Researcher: The design is a nanobody against a DUF2200 domain-containing protein from the Terrabacteria group, with each chain numbered sequentially.

Target: MANPKLLQMSFSRIYDAYVQKLARKGQSEQDLRTTITWLTGYSSTALQQQLDNQVSLTTFFTAMPQLNQNADKITGVICGVRVESITDPLMQRIRYLDKLVDELARGKDMAKILRA

Starting design: EVQLVESGGGLVKPGGSLRLSCAASGFSEVLVTDAWFRQAPGKEREFVSAILFGGETNYADSVKGRFTISRDNAKNSLYLQMNSLRAEDTAVYYCARGSPFGDPYSPAGYDYWGQGTLVTVSS

In silico complex, binder last:
């Protein structure tokens, strides 16, 4: 873990940054929530509880109910790193979300973002 | 396509000031670290300053108190305010963007680089 302060930051702060970035790209918060619930197995209500409780980035991804069975179809580069090549499970889960949000921000169809 | 473009370099006398800008385009990532590096002729690229996700800033000892890094997320721009410039600050300055989980002090922690802007500090 090269930056432990980031892992202790609340997920809600990262979520808010995602919402702001997506809004500037004309993308909805509802699509963000759909993406997160698809990836992590949290229900919409459970996701909101994690945000309200300001759980850390680490807690959010280690306590998630279930990584989507098709998450291994998430491939490609985010910040110069191929997400499929990440070996640390916590780091990979974080980068999976980062990759999907990048795709959403670029206007990719939700049907393609949510891997089948 | 993603792109970083620096501007604001030029010729300045010792003790002077310059403000460098870096325009980021095509990026959608939220979890990033942004940095300035510099390279003097015949030397390796060296760390100047970084601004981490969440706003924490880091500086090389040689520039602390003289340089200030800042970022404007709405304009997708990175800045370096350089005050009290010295001849030793003469270099090509590069902005860089990389993973917040990488080493912010090493060029290897950054995957996107601008083409650089020349700063010359001379009498």
């Amino acid at each position: 873990m090269a930056n432990p302060k980031l892992l202790q930051m609340s997920f809600s702060r990262i979520y808010d940054a995602y919402v702001q970035k997506l809004a500037r790209k004309g993308q909805s918060e509802q699509d963000l929530r759909t993406t997160i619930t698809w990836l992590t197995g949290y229900s919409s209500t459970a996701l909101q509880q994690q945000l309200d409780n300001q759980v850390s980035l680490t807690t959010f991804f280690t306590a998630m109910p279930q990584l989507n069975q098709n998450a291994d179809k998430i491939t490609g580069v985010i910040c110069g790193v191929r997400v499929e090549s990440i070996t640390d499970p916590l780091m990979q889960r974080i980068r999976y979300l980062d990759k999907l949000v990048d795709e959403l921000a670029r206007g990719k169809d939700m049907a393609k973002i949510l891997r089948a | 396509e993603v792109q970083l473009v620096e501007s604001g370099g030029g010729l300045v006398k010792p003790g002077g000031s310059l403000r460098l800008s870096c325009a980021a385009s095509g990026f959608s990532e939220v979890l990033v670290t942004d940095a300035w590096f510099r390279q003097a002729p015949g030397k390796e690229r060296e760390f100047v300053s970084a601004i981490l996700f969440g706003g924490e800033t880091n500086y090389a000892d040689s520039v602390k108190g003289r340089f200030t890094i800042s970022r404007d997320n709405a304009k997708n721009s990175l800045y370096l305010q350089m005050n009290s410039l010295r001849a030793e600050d003469t270099a090509v300055y590069y902005c860089a963007r990389g993973s917040p989980f990488g080493d912010p002090y090493s060029p290897a922690g950054y995957d996107y680089w601008g083409q650089g802007t020349l700063v010359t500090v001379s009498s």

How does the nanobody sit?

Modeller: It has no reliably predicted placement on the target. All structures and binding effects here are computed, not measured. Each round is compared with the parent, the best design so far.

Researcher: Take S to D at position 99 in the binder's CDR3, where the serine has no assignable contacts. True or false: the variant would outperform the parent in binding.

Modeller: False, the two are predicted to tie. The placement stays uncertain, so contacts explain nothing. The start remains the parent.

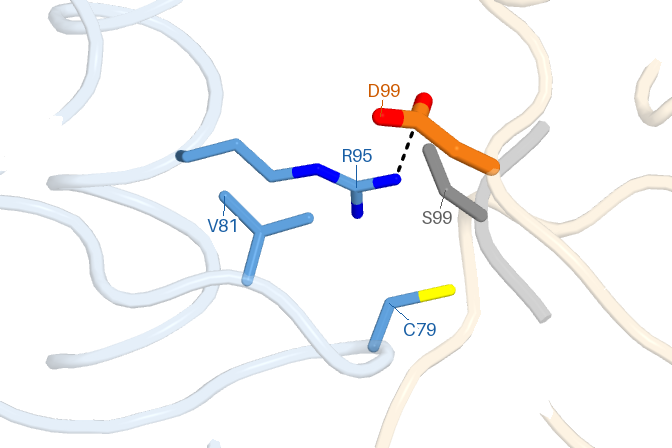
S to D at position 99 with target residues C79, V81 and R95, showing the old side chain in gray, the new in orange and the target's residues in blue. Here and below, any dashes link polar atoms that lie close in one sampled model; some don't hold up in repeat predictions, and the text doesn't count them.

Researcher: E29 in CDR1 has no assignable partners either. Should I expect E to M at position 29 to leave binding intact, or change it?

Modeller: Leave it intact, by prediction. Neither design settles into a pose, so this says little about the position. E29 stays.

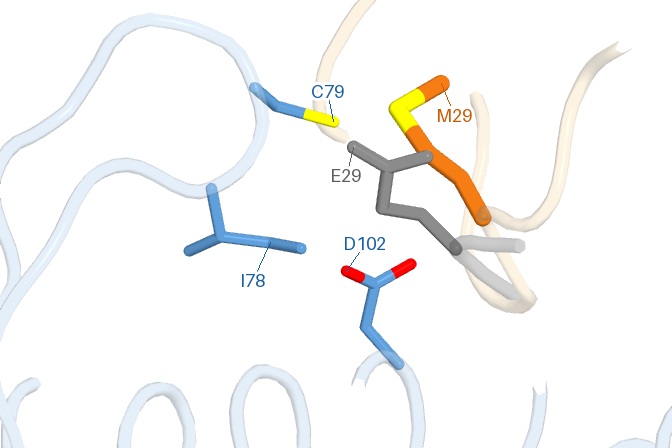
E to M at position 29, with target residues I78, C79 and D102.

Researcher: G54 in CDR2 is likewise unplaced. In which direction does G to T at position 54 push binding?

Modeller: Upward, in the prediction. A pose emerges, with T54 against the target's M9 and R13. Threonine probably offers those long side chains a surface that glycine lacks, and it may steady the loop. This becomes the parent.

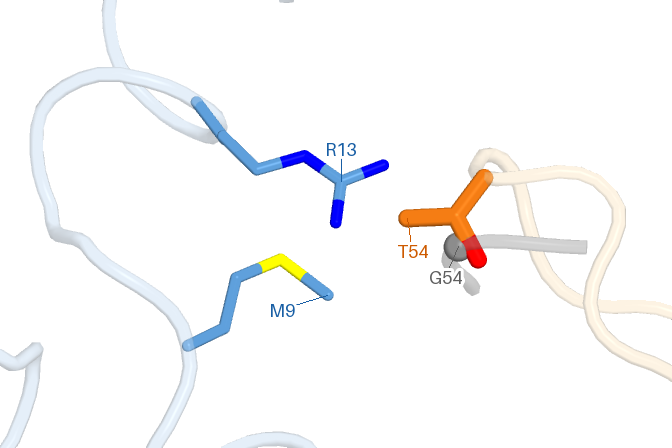
G to T at position 54, with target residues M9 and R13.

Researcher: L31 in CDR1 rests on the target's A17 and Y18. Will L to E at position 31 let the binder engage more strongly?

Modeller: No, less strongly, as modelled, and the pose becomes uncertain. A carboxylate probably suits that nonpolar helix surface poorly. L31 stays.

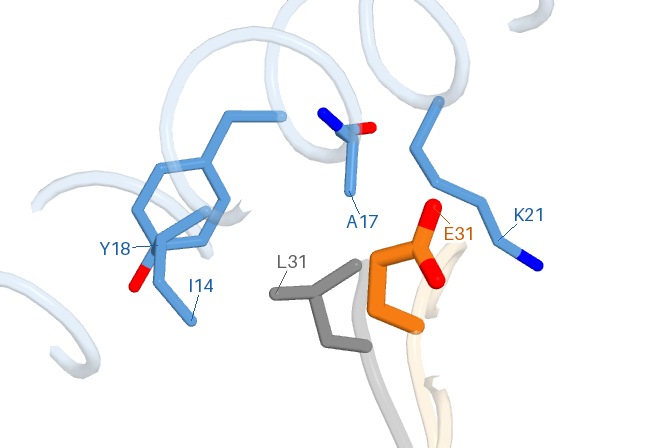
L to E at position 31, laid onto the parent's pose, with target residues I14, A17, Y18 and K21.

Researcher: G109 in CDR3 makes no consistent target contact. With G to F at position 109, is binding tightened or loosened?

Modeller: Loosened, by the look of the prediction, and no dependable pose remains. Direct contacts don't explain it, though the loop may need glycine's small size or flexibility. G109 stays.

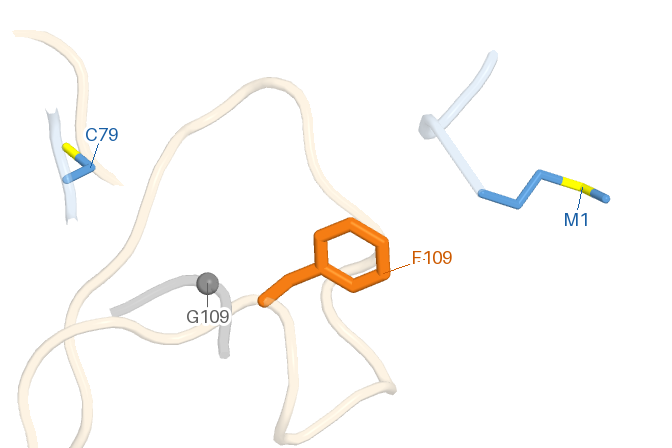
G to F at position 109, with target residues M1 and C79.

Researcher: L52 in CDR2 just grazes the target's N3. Is the interaction likely to be reinforced by L to F at position 52?

Modeller: No, it is predicted to be left as is. Phenylalanine also only brushes N3, suggesting a peripheral position. Elsewhere, the binder's V30 trades the target's V101 for A17, and its L31 gains the target's I14 and D98, without net benefit. L52 stays.

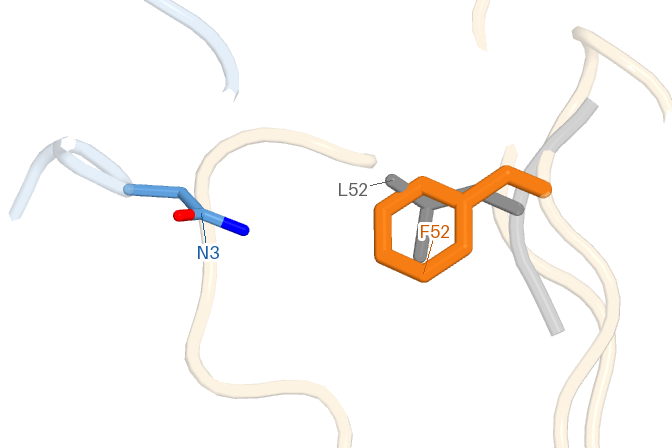
L to F at position 52, with target residue N3.

Researcher: V30 in CDR1 nestles against the target's Y18, K21, V101 and D102. True or false: V to D at position 30 would outperform the parent.

Modeller: False, it is expected to underperform, with no settled pose. Aspartate might pair with K21, but burying a charge beside Y18 and the acidic D102 probably costs more. V30 stays.

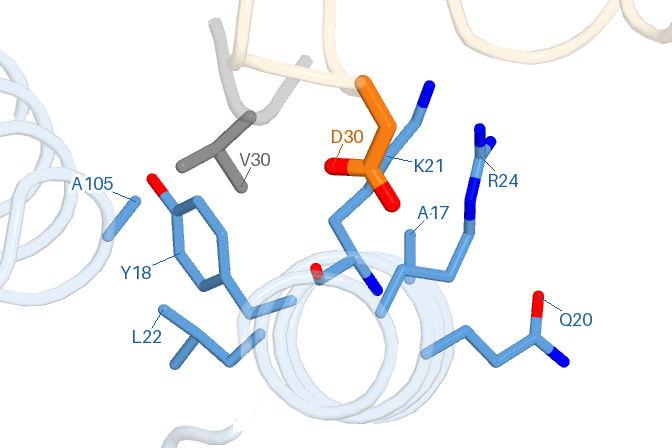
V to D at position 30, laid onto the parent's pose, with target residues including A17, Y18 and K21.

Researcher: D111 in CDR3 lies against the target's C79. Should I expect D to S at position 111 to leave binding intact, or change it?

Modeller: Change it, greatly for the better, in the prediction. S111 hydrogen-bonds to the backbone of C79, so a small neutral hydroxyl seems to suit this target loop better than a carboxylate.

The benefit may be spread wider. The binder's E29 gains a backbone hydrogen bond to the target's D102, its V30 shifts from the target's V101 to A17, and its L31 reaches the target's I14, although its S99 loses a hydrogen bond to the target's R95. The parent now carries T54 and S111.

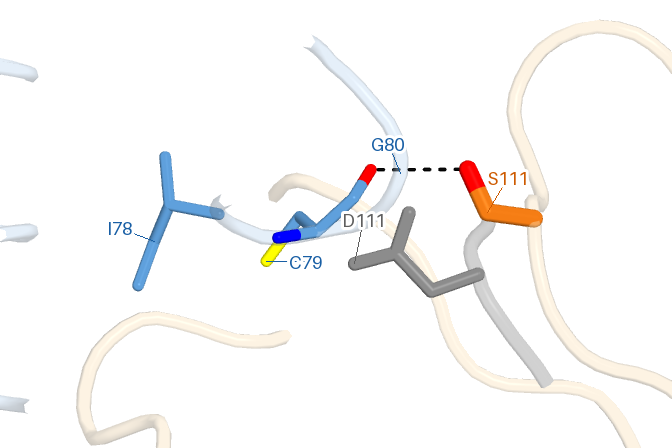
D to S at position 111, with target residues I78, C79 and G80.

Researcher: P100 in CDR3 touches the target's L6, and its backbone hydrogen-bonds to the target's N3. In which direction does P to A at position 100 push binding?

Modeller: Nowhere; predicted binding stays put. Alanine keeps the N3 bond but loses the L6 contact, and the binder's Y112 loses its hydrogen bond to the target's G80 backbone. The ring appears dispensable, but the parent keeps P100.

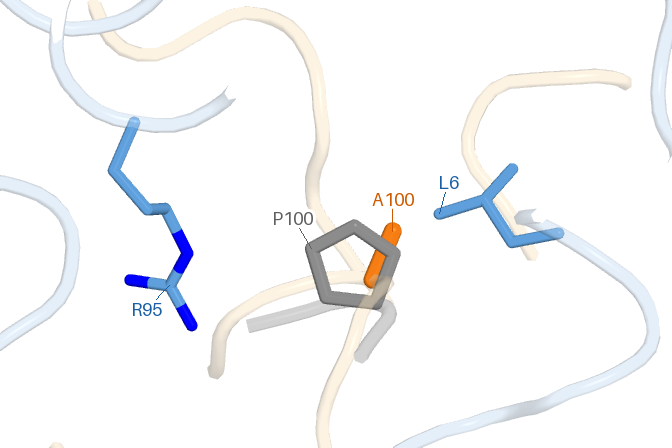
P to A at position 100, with target residues L6 and R95.

Researcher: The binder's E29 now lies along the target's I78 and C79 and hydrogen-bonds to the C79 backbone. Its own backbone bonds to the target's D102, despite their like charges. Will E to G at position 29 let the binder engage more strongly?

Modeller: No, far less strongly, as computed. Glycine only skims the target's K21, I78, D98 and D102. The binder's S28 also lets go of the target's R106, which bonds instead to the binder's F27 backbone. The long side chain probably holds CDR1 against the target loop. E29 stays.

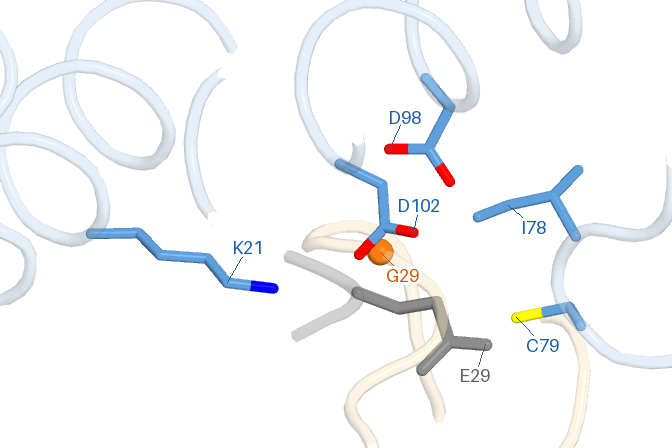
E to G at position 29, with target residues K21, I78, C79, D98 and D102.

Researcher: S28 in CDR1 hydrogen-bonds to the target's D102 and R106 and leans on that arginine. With S to T at position 28, is binding tightened or loosened?

Modeller: Seemingly neither, in the model. Threonine makes the same contacts, presumably because it keeps the hydroxyl. S28 stays.

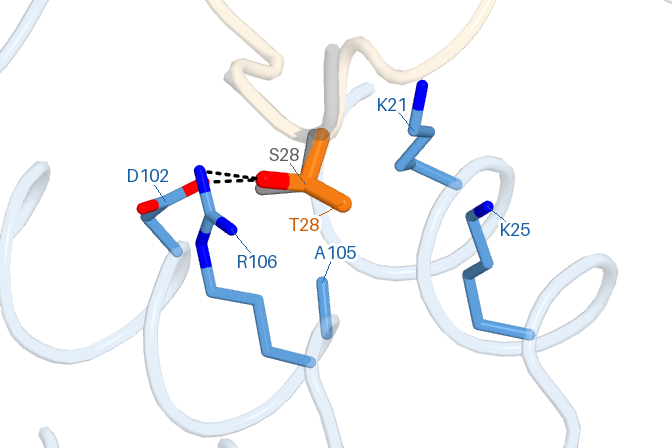
S to T at position 28, with target residues including D102 and R106.

Researcher: The binder's S99 now touches the target's C79. Is the interaction likely to be reinforced by S to W at position 99?

Modeller: No, likely undermined, according to the prediction. Tryptophan keeps C79, adds the target's M91, I94 and R95, and hydrogen-bonds to its D98. However, among other shifts, the binder's L31 trades the target's I14 and D98 for A17, and its V30 moves from A17 to the target's V101. The bulky ring may win its contacts by unseating CDR1. S99 stays.

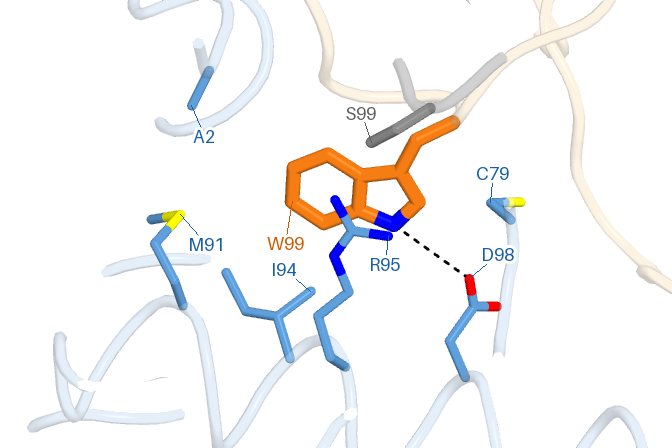
S to W at position 99, with target residues including C79, M91, I94, R95 and D98.

Researcher: Return to the binder's P100, which meets the target's N3 and L6. True or false: P to D at position 100 would outperform the parent.

Modeller: False, it is predicted to underperform by a wide margin. Aspartate touches L6 but loses the N3 bond that both proline and alanine make. Despite some new contacts elsewhere, the binder's S28, E29 and L31 lose contacts with the target's R106, D102 and Y18, respectively. A charge beside L6 may disturb the whole fit. P100 stays.

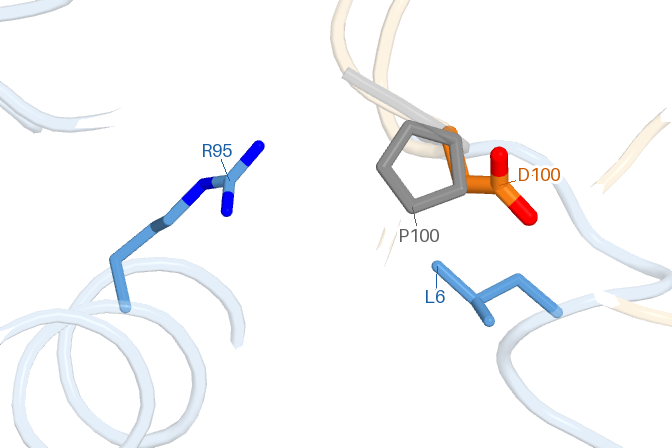
P to D at position 100, with target residues L6 and R95.

Researcher: The binder's E29 spans the target's I78, C79 and D102. Should I expect E to A at position 29 to leave binding intact, or change it?

Modeller: Change it, much for the worse, as modelled. Alanine retains I78 and the backbone bond to D102 but loses C79, and the binder's S28 again releases the target's R106. As with glycine, lost reach is a plausible cause. Methionine is long and ties, but in an unplaced parent, so it is no proven substitute. E29 stays.

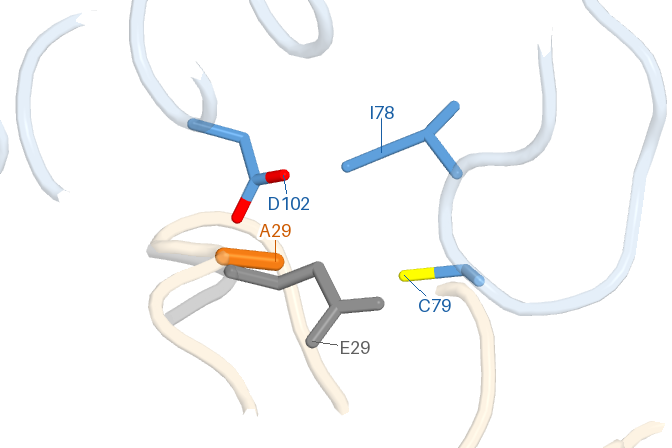
E to A at position 29, with target residues I78, C79 and D102.

Researcher: G98 in CDR3 makes only glancing contact with the target's C79. In which direction does G to L at position 98 push binding?

Modeller: Steeply downward, in the prediction, leaving no trustworthy pose. So faint a contact doesn't explain that; perhaps leucine crowds the base of CDR3. G98 stays.

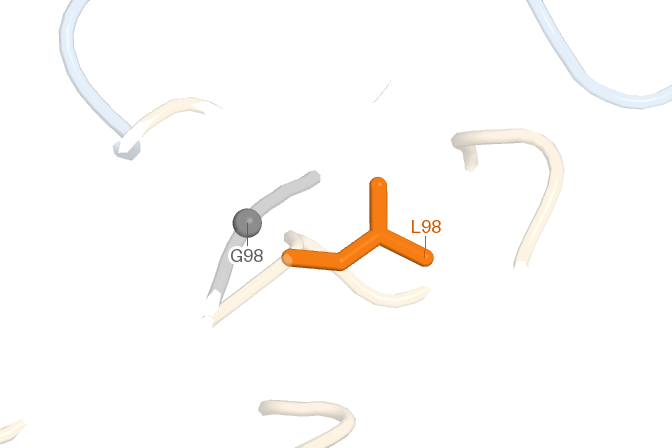
G to L at position 98, with no target residue close enough to be drawn.

Researcher: The binder's V30 now sits on the target's A17, Y18 and K21. Will V to L at position 30 let the binder engage more strongly?

Modeller: No, less strongly, by prediction. Leucine keeps Y18 and K21 but leaves A17 for the target's L22 and A105. The binder's E29 loses its backbone bond to the target's D102, and its L31 loses the target's I14. Taken with aspartate, this suggests a site for something both compact and nonpolar. V30 stays.

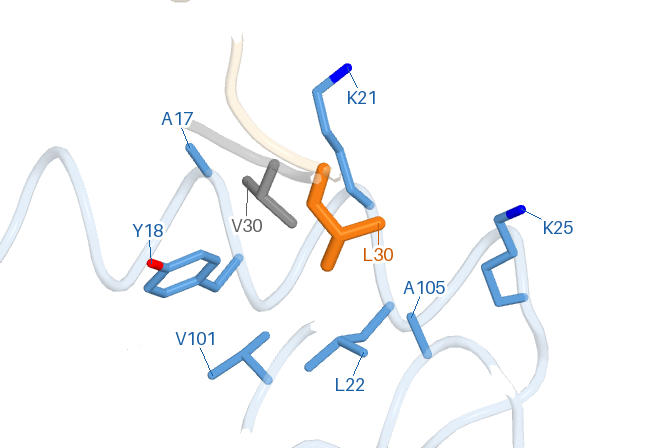
V to L at position 30, with target residues including A17, Y18, K21, L22 and A105.

Researcher: Which design is best overall?

Modeller: The one with two mutations, G to T at position 54 and D to S at position 111. It is predicted to bind far better than the start, with moderate confidence in its interface.

Final design: EVQLVESGGGLVKPGGSLRLSCAASGFSEVLVTDAWFRQAPGKEREFVSAILFTGETNYADSVKGRFTISRDNAKNSLYLQMNSLRAEDTAVYYCARGSPFGDPYSPAGYSYWGQGTLVTVSS

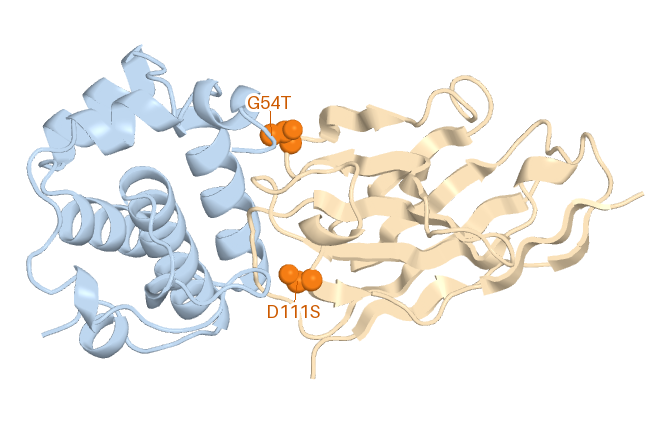
The final complex, with the target pale blue, the binder pale orange and the side chains that differ from the start as orange spheres.

Researcher: So what does this target want from a binder?

Modeller: In CDR1, the predictions favor a hydroxyl at 28 for the target's D102 and R106, and glutamate's reach at 29 for its I78 and C79. Valine at 30 and leucine at 31 cover the target helix around Y18.

In CDR2, they favor threonine at 54 against the target's M9 and R13. In CDR3, they favor serine at 111 for the target's C79 backbone, proline or alanine at 100, serine over tryptophan at 99, and glycine at 98 and 109.

Three binder aromatics also carry the modelled interface, though no mutation tests them. F53 meets the target's L6, I14 and A17, F101 fills a largely nonpolar target patch including L7, L57, M91 and I94, and Y112 meets the target's C79 and G80.

The predictions argue against negative charge at binder positions 30, 31, 100 and 111, a shortened side chain at 29, and extra bulk at 30, 98, 99 or 109, even when that bulk adds contacts.